A protein surface that mixes hydrophobic side chains with charged and polar ones poses a double problem: a binder must cover the former while compensating the latter for any water it displaces. The site considered here, on a bacterial restriction endonuclease, was of this kind, and the binder was a 116-residue nanobody. All structures and outcomes below were computed, and no affinity was measured.

Target sequence: MQFLNQSLDFFNKGCFEPIDRNFITESCQALKPIEKIQNKYNKHDNDSFFNELRDSMVALFLDYDLINTQKHGLDAKKVQGNEFLEIKQVSFQSKTWSATFNDTTLEKAKVFCDIKTTLAVGVWNNISNLLFIVYGKHPEIGLYLEQKVKECHNGSRRSTQTIGISKLIKEFSFKMKPIDLKEQELINLFKLKFGNFSWGNYLA

Starting nanobody: QLQLVESGGGLVQAGGSLRLSCTASGSIYSAGWFRQGPGKEREFVAYILGSAGITYYADSVKGRFTISRDNAKNTLYLQMNSLKSEDTAVYYCAATTPDNPGDFVWGKGTRVTVSS

Backbone model:
Amino acid sequence: MQFLNQSLDFFNKGCFEPIDRNFITESCQALKPIEKIQNKYNKHDNDSFFNELRDSMVALFLDYDLINTQKHGLDAKKVQGNEFLEIKQVSFQSKTWSATFNDTTLEKAKVFCDIKTTLAVGVWNNISNLLFIVYGKHPEIGLYLEQKVKECHNGSRRSTQTIGISKLIKEFSFKMKPIDLKEQELINLFKLKFGNFSWGNYLA
Amino acid sequence: QLQLVESGGGLVQAGGSLRLSCTASGSIYSAGWFRQGPGKEREFVAYILGSAGITYYADSVKGRFTISRDNAKNTLYLQMNSLKSEDTAVYYCAATTPDNPGDFVWGKGTRVTVSS
Repeated sequence: MQFLNQSLDFFNKGCFEPIDRNFITESCQALKPIEKIQNKYNKHDNDSFFNELRDSMVALFLDYDLINTQKHGLDAKKVQGNEFLEIKQVSFQSKTWSATFNDTTLEKAKVFCDIKTTLAVGVWNNISNLLFIVYGKHPEIGLYLEQKVKECHNGSRRSTQTIGISKLIKEFSFKMKPIDLKEQELINLFKLKFGNFSWGNYLA
Repeated sequence: QLQLVESGGGLVQAGGSLRLSCTASGSIYSAGWFRQGPGKEREFVAYILGSAGITYYADSVKGRFTISRDNAKNTLYLQMNSLKSEDTAVYYCAATTPDNPGDFVWGKGTRVTVSS
């Protein structure tokens, strides 16, 4: 919040600070409280700490339980069922808003053929500001990923595949859940990014 | 009803800069700049989301244009640097209000001409 206000002041004045020794000093000081949290939760891998924080927030906003966030595999599941959540994270500032599936194999693609697995894509501004989530279930995602893997190397090798969030909504009927945006603001954002469409019909 | 008045348009040589202003008669929520070039449809340029003041730019202007706002003055700005002839257009301010965050109100526009 305070950093965002300072950024607005810079825009009004027409410049940004250079990368110099002050950048290092200020950044390291800002990270010290985070290092204490890393110790408390035994999360010393810096990339994994932020990813687990973001995944946990998406899971909680979708009413999933935080089960063993230290395990590999599916990111969350509901306690009272065999329902699973796979979470992808996207920066709002990225040129494209797409779910990326690194190291996709035929076995990974089959996870999405199961109607009990939900795919969720969180769209973030900076480190901790979750703007909205696009989420849903659709067996055709698994079929789509299987086809893409087979096209790359007959399915026997790993590949990186992507699915855009507009495709998830338009073709797979995914829902949009605004978190730190108003509903109409999210609809207008999608119109600006992807053009006119009945985006409001897909609000959660 | 909200009123939007643009200013700052004019003639400028390629490579030059201009700063557009848009003064609103009341509180604004989300706001942005659009433009319409000769024989073209109106296109998106830059936008500020009401939540958290997050900016978003069209690819054609990213890195050259900067949108900003001064909430105390109810004023939206567009700093346009490194102008190109294809930036020639009528520039329109558009904004929503907190009570109607989905409904844009449009200004009358200000003309920008970039000469080679």

Residues are numbered sequentially along each chain, without an antibody numbering scheme. In the starting model, binder Tyr29, Ser30, Gly50 and Ser51 hydrogen-bonded to Glu185 on a target helix. Binder Phe34, Phe44 and Tyr47 covered target Leu192, while binder Leu49, Ile54 and Tyr56 met Phe92 in a target loop. Each trial modified the best design so far, called the template.

Trial 1 combined A52V, I54L and G102S. Binder Ile54 lay against target Phe92, Asn125 and Leu131, whereas Ala52 only grazed target Asn129, and Gly102 target Gln184 and Asn188. Against the target, this form was predicted to perform worse than the template. Leu54 kept the same partners, Val52 reached target Leu181 and Ser102 met target Gln184, but the binder shifted and its Pro101 left target Lys182. The added contacts apparently did not offset the rearrangement.

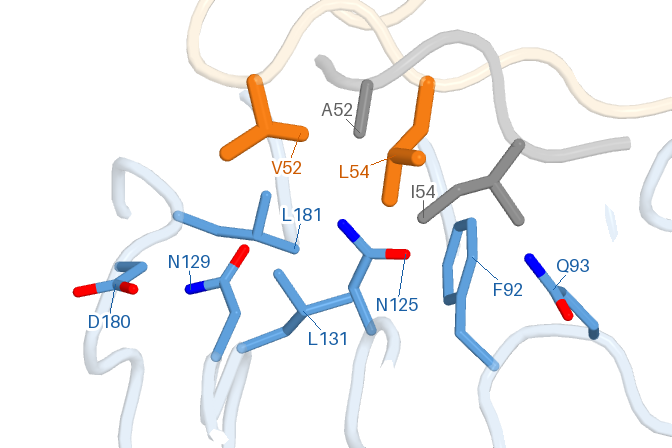
I54L and A52V near target Phe92, Leu131 and Leu181, with old side chains gray, new ones orange and target residues blue. Each close-up shows one of several predicted models, with close polar atoms joined by dashes; the discussion ignores those that don't recur across predictions.

Trial 2 introduced S30T, G50D and I54F, changing two hydrogen-bonding partners of target Glu185 and the isoleucine beside target Phe92. In the model, the variant seemed to bind less strongly than the template. The binder moved, Thr30 bonded to target Asn188 instead, and Phe54 lacked the Phe92 contact. Asp50 placed a carboxylate close to that of target Glu185, so repulsion probably contributed.

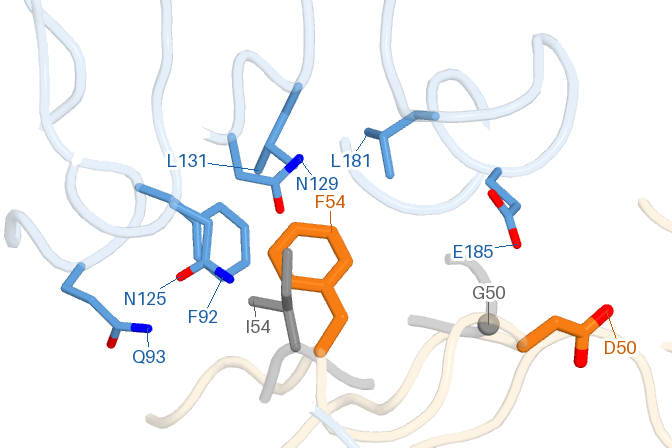
I54F and G50D near target Phe92, Leu131 and Glu185.

Trial 3 paired Y29H with S51M. Binder Tyr29 rested on target Lys182 and Glu185, while Ser51 touched target Leu181 and hydrogen-bonded to Glu185 and the Asp180 backbone. Predicted binding was severely impaired, and the variant could not be placed reliably. Methionine is larger than serine and has no hydroxyl, a plausible cause, although the histidine may have shared responsibility.

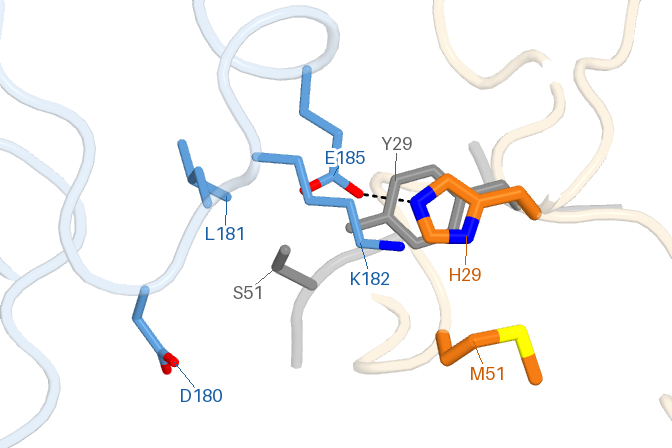
Y29H and S51M beside target Asp180, Leu181, Lys182 and Glu185.

Trial 4 made Y47M, L49H and P101R. Binder Tyr47 had contacted target Leu192, Leu49 target Phe92 and Glu185, and Pro101 target Lys182. This variant was expected to bind far less tightly than the template. No dependable complex emerged, but a polar ring in place of leucine and a positive charge near lysine were both possible liabilities.

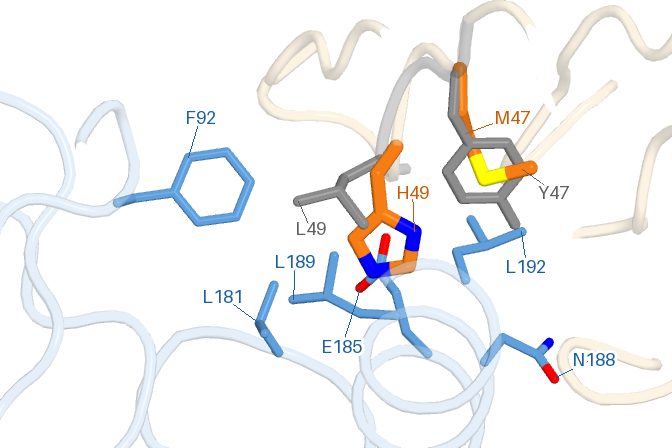
L49H and Y47M, overlaid on the template pose, near target Phe92, Glu185 and Leu192.

Trial 5 tested I54V and P101L, shortening the side chain against target Phe92, Asn125 and Leu131 and replacing the proline on target Lys182. In the calculation, this form performed better than the template. Val54 retained the isoleucine's partners, while Leu101 touched target Lys182 and Gln184 and formed a backbone hydrogen bond to Asn188. As the binder resettled, its Thr55 backbone bonded to target Gln93 and its Asp59 met target Lys95. Replacing proline frees a backbone NH and relaxes the loop, which may have helped, though neither substitution was tested alone. Both were carried forward.

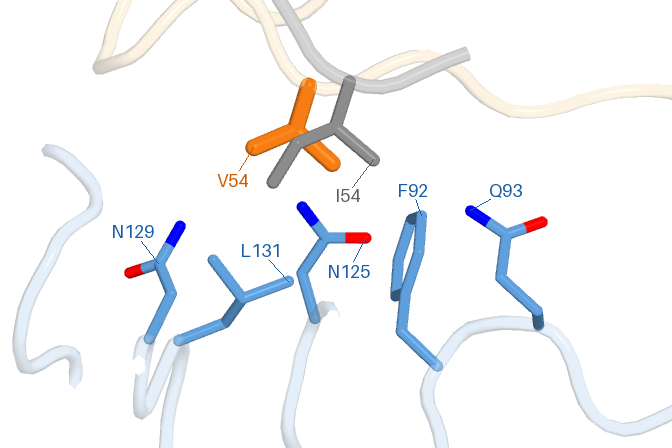
I54V beside target Phe92, Asn125 and Leu131.

Trial 6 combined S51W and T55V. Binder Ser51 touched target Leu181 and held Glu185 through both backbone and side chain, and the Thr55 backbone bonded to target Gln93. The modelled variant appeared to bind much less strongly than the template and had no well-defined position. The likeliest explanation was that a bulky indole could neither fit the serine's space nor reproduce its hydrogen bond.

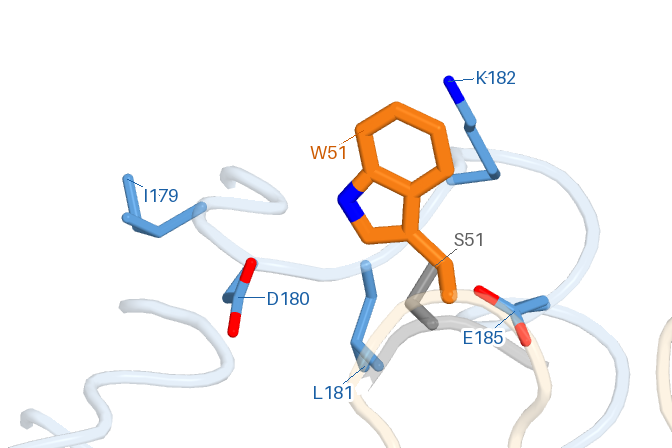
S51W, overlaid on the template pose, near target Asp180, Leu181 and Glu185.

Trial 7 introduced L49V, A52S and G102Y. Binder Leu49 lay against target Leu181 and Glu185; Ala52 merely brushed target Asn129 and Asp180, as Gly102 did target Gln184 and Asn188. Computed binding was impaired. Val49 exchanged target Leu181 for Leu189, Ser52 made only marginal contact, and Tyr102 reached target Gln184. The binder shifted and its Ser51 also left Leu181, suggesting that poorer coverage of this leucine was costly.

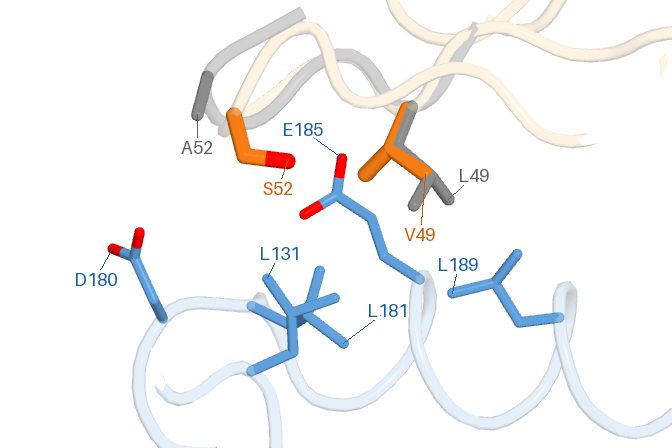
L49V and A52S near target Leu181, Glu185 and Leu189, with the template overlaid on the new pose.

Trial 8 made Y47R, L101I and F104E. Binder Tyr47 covered target Leu192, Leu101 engaged target Lys182, Gln184 and Asn188, and Phe104 lightly touched that asparagine. The variant was predicted to bind far less tightly than the template, and its placement was uncertain. Exchanging two aromatic rings for charged groups may have made this face too costly to desolvate.

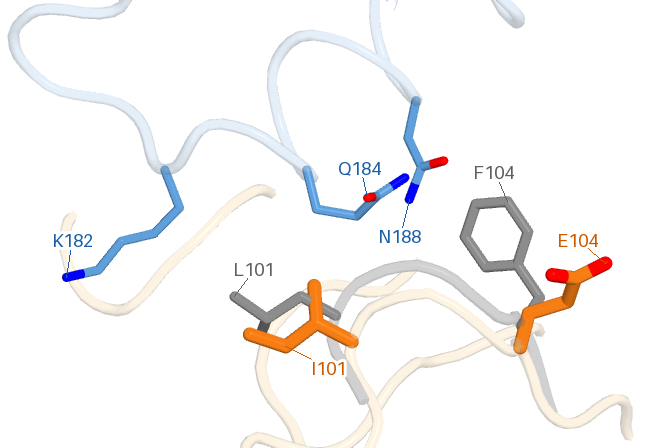
L101I and F104E, overlaid on the template pose, near target Lys182, Gln184 and Asn188.

Trial 9 paired G50T and T55Q, at positions whose backbones bonded to target Glu185 and Gln93, respectively. This form's computed performance was on a par with that of the template, which was retained. Thr50 kept the bond to Glu185, Gln55 lost the one to Gln93, and binder Leu49 gained contact with target Leu189. Position 50 thus appeared to accept a small neutral side chain.

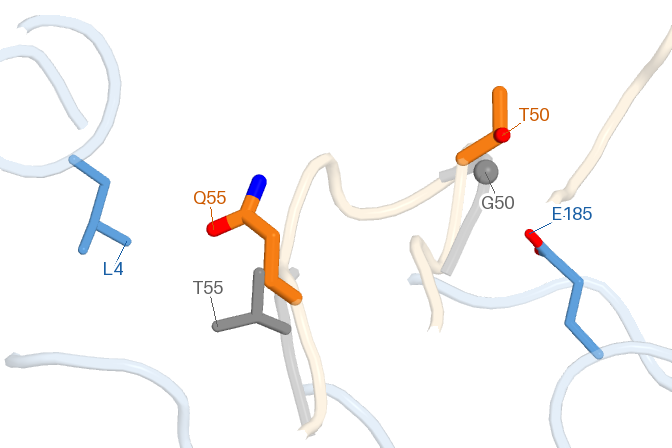
T55Q and G50T with target Leu4 and Glu185.

Trial 10 replaced two tyrosines through Y47L and Y56P. The first had rested on target Leu192, the second on target Phe92 and Leu189. The variant seemed, by prediction, to bind about as strongly as the template and was not adopted. Pro56 kept both partners, but Leu47 scarcely reached Leu192. The binder moved, losing contacts with target Gln93 and Lys95, while its Gly102 backbone gained a possibly compensating bond to target Asn188.

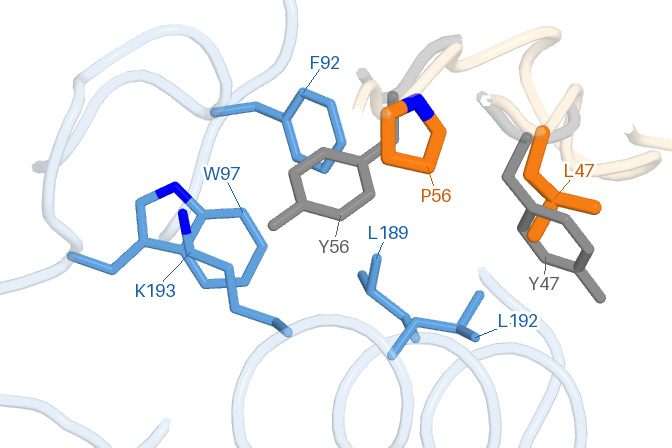
Y56P and Y47L near target Phe92, Leu189 and Leu192.

Trial 11 combined Y29F, A52V and D99E. Binder Tyr29 lay on target Lys182 and Glu185, by now without a hydrogen bond; Ala52 grazed target Asn129 and Asp180, and Asp99 had no consistent partner. Predicted binding was improved. Phe29 preserved the ring's contacts, Glu99 remained unengaged, and Val52 fitted against target Leu131, Asp180 and Leu181. Binder Gly102 gained a backbone bond to target Asn188 as Thr55 lost its bond to target Gln93. The valine's hydrophobic packing was a plausible contributor, but A52V had also been part of the poorer variant in trial 1, so any benefit depended on context. All three substitutions entered the template.

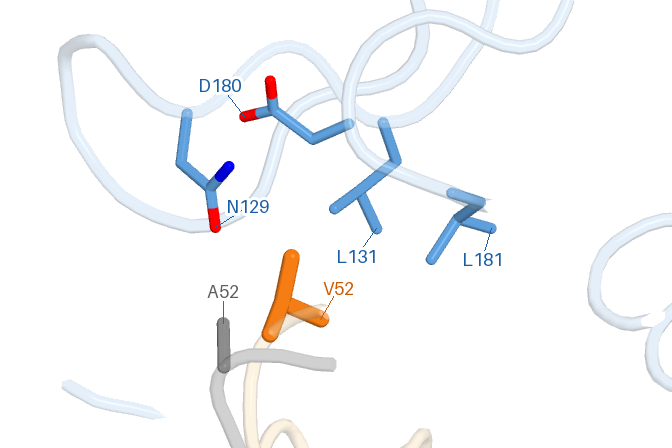
A52V among target Asn129, Leu131, Asp180 and Leu181.

Trial 12 tested G102S and F104R. Both original residues engaged target Asn188, the glycine by a backbone hydrogen bond and the phenylalanine by packing. Against the target, this form was computed to perform far worse than the template. The binder shifted, both new residues only skimmed Asn188, and binder Leu101 lost its bond there too. Binder Ser51 also left target Leu181. The aromatic ring may have helped hold this loop against the helix.

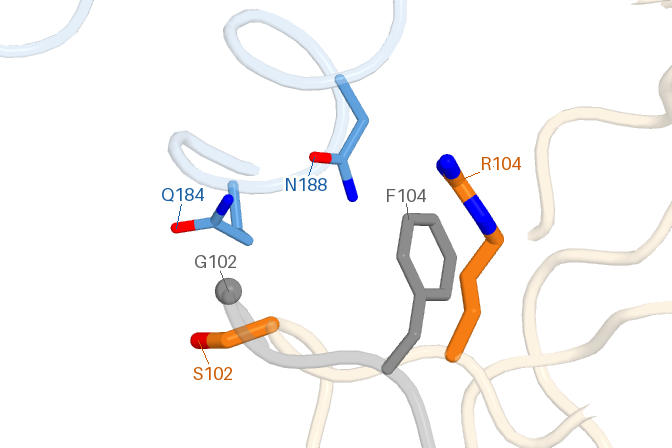
G102S and F104R beside target Gln184 and Asn188.

Trial 13 introduced S51H, V54Y and G102H. Binder Ser51 had bonded to target Glu185, Val54 had touched target Phe92 and Asn125, and Gly102 had bonded to target Asn188. The prediction suggested much weaker binding than for the template and gave no trustworthy arrangement. Three small residues had become rings, so crowding was likely, though it could not be assigned to one position.

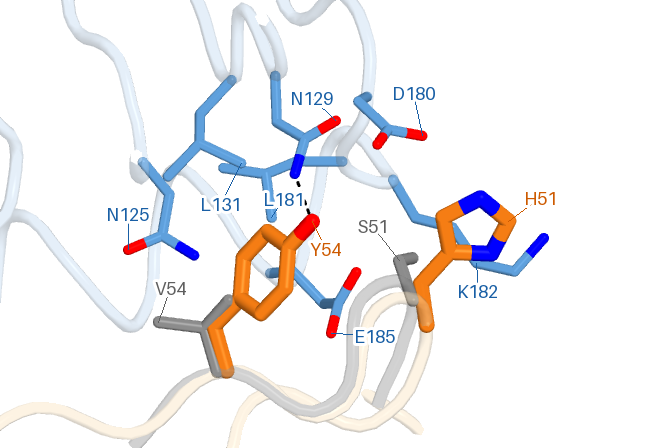
V54Y and S51H near target Asn125, Leu131, Leu181 and Glu185.

Trial 14 made F29W, S30E and L49V. Binder Phe29 contacted target Lys182 and Glu185, Ser30 bonded to that glutamate, and Leu49 spanned target Phe92, Leu181 and Glu185. Modelled binding was greatly impaired. Although Trp29 bonded to target Glu185 and Glu30 to target Asn188, the new carboxylate sat close to Glu185 and was presumably repelled. Packing also thinned, as Val49 missed target Phe92 and binder Val52 left target Leu131 and Leu181.

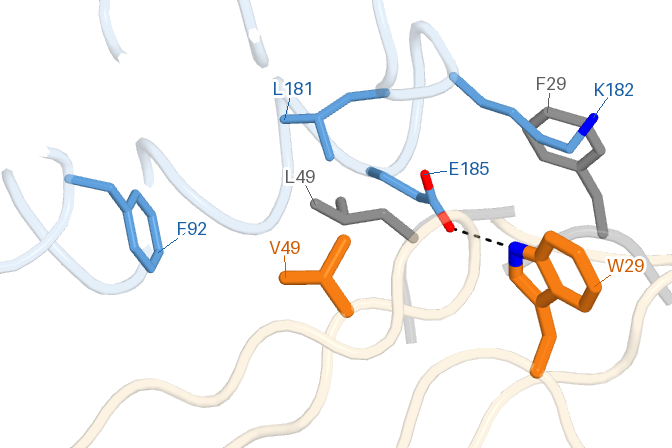
L49V and F29W near target Phe92, Leu181, Lys182 and Glu185.

Trial 15 paired Y47G with L49I, removing a ring from target Leu192 and reshaping the side chain on target Phe92, Leu181 and Glu185. The variant was expected to bind less tightly than the template. Gly47 made no lasting contact and Ile49 missed Phe92. In the altered pose, binder Tyr56 reached target Leu192, but Gly102 lost its bond to target Asn188. Reduced hydrophobic coverage was a reasonable explanation.

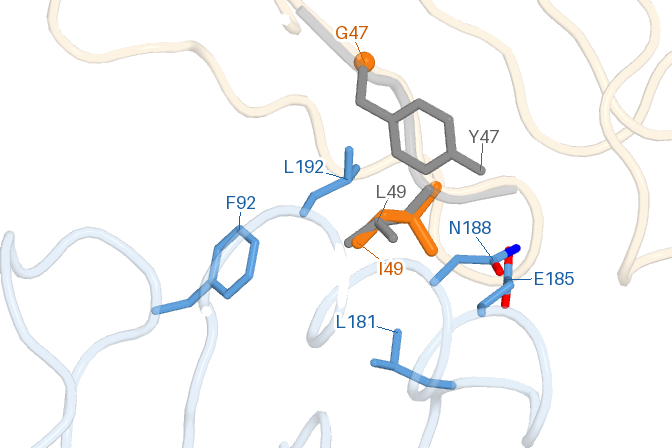
L49I and Y47G near target Phe92, Leu181 and Leu192.

Trial 16 combined V54L and G102S. Binder Val54 lay against target Phe92 and Asn125, and the Gly102 backbone bonded to target Asn188. This form was predicted to perform on a par with the template, which stayed unchanged. Those contacts survived, Ser102 added target Gln184, and binder Leu49 lost target Leu181. Because serine was tolerated here, F104R became the likelier cause of the decline in trial 12.

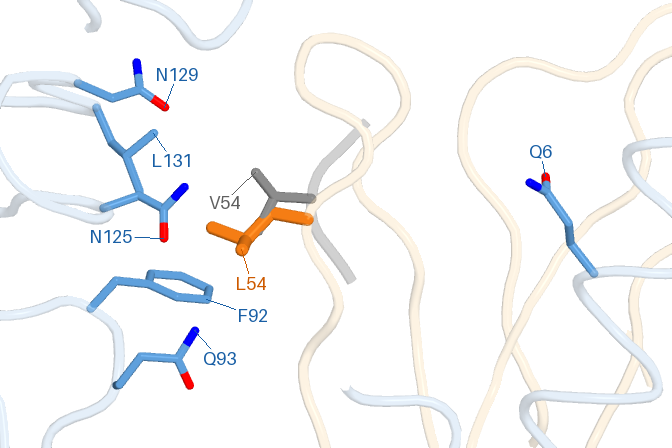
V54L beside target Phe92, Asn125 and Leu131.

Trial 17 tested S30K and V54Q, replacing a hydroxyl bonded to target Glu185 and a valine against target Phe92 and Asn125. In the calculation, the variant seemed to bind far less strongly than the template, and no reliable complex was obtained. Lysine complements glutamate in charge but may have been too long for the serine's place, while polar glutamine may have suited Phe92 poorly.

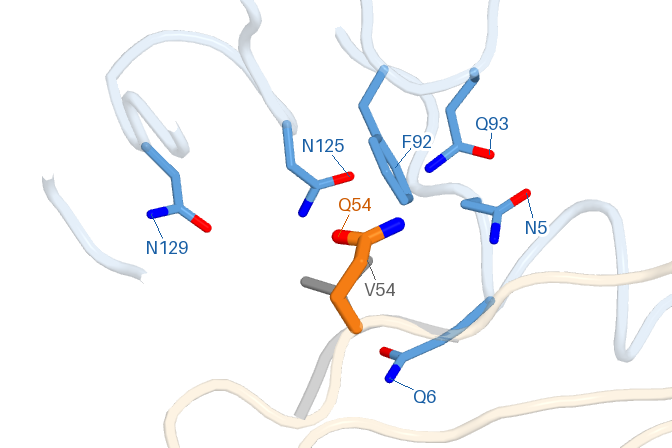
V54Q, overlaid on the template pose, near target Phe92, Gln93 and Asn125.

The best design overall was that of trial 11, carrying Y29F, A52V, I54V, D99E and P101L. Its predicted binding was far better than that of the starting nanobody, although confidence in the modelled interface was only moderate.

Final sequence: QLQLVESGGGLVQAGGSLRLSCTASGSIFSAGWFRQGPGKEREFVAYILGSVGVTYYADSVKGRFTISRDNAKNTLYLQMNSLKSEDTAVYYCAATTPENLGDFVWGKGTRVTVSS

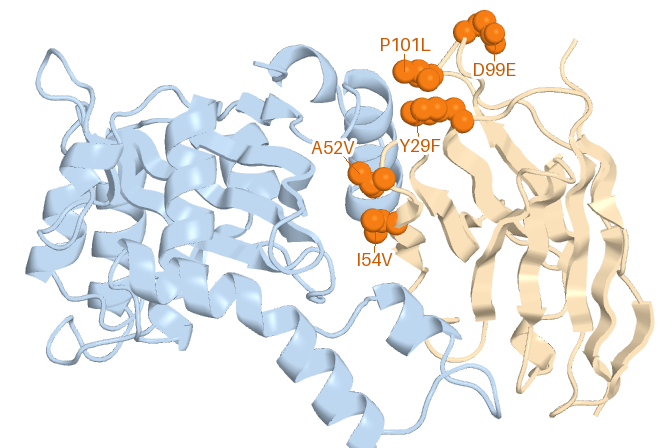
The final complex, with the target pale blue, the binder pale orange and the substituted side chains as orange spheres.

The predictions favored a binder that surrounded target Glu185 with small, neutral hydrogen-bond donors, namely Ser30, Ser51 and the backbone at position 50. Around these they favored hydrophobic packing: an aromatic ring at binder position 29 over target Lys182, leucine at 49 and valine at 52 against target Leu181, and an aliphatic residue at 54 beside target Phe92. Binder Phe34, Phe44 and Tyr47 covered target Leu192, and Tyr56 met target Phe92, Leu189 and Lys193, although leucine at 47 with proline at 56 was tolerated. Target Asn188 was best served by backbone bonds from binder positions 101 and 102, with Phe104 alongside.

The features to avoid, each inferred from combined substitutions, were acidic side chains at binder positions 30 and 50, lysine at 30, bulk at 51, aromatic or polar residues at 54, replacement of Leu49, and charge in place of the rings at 47 and 104.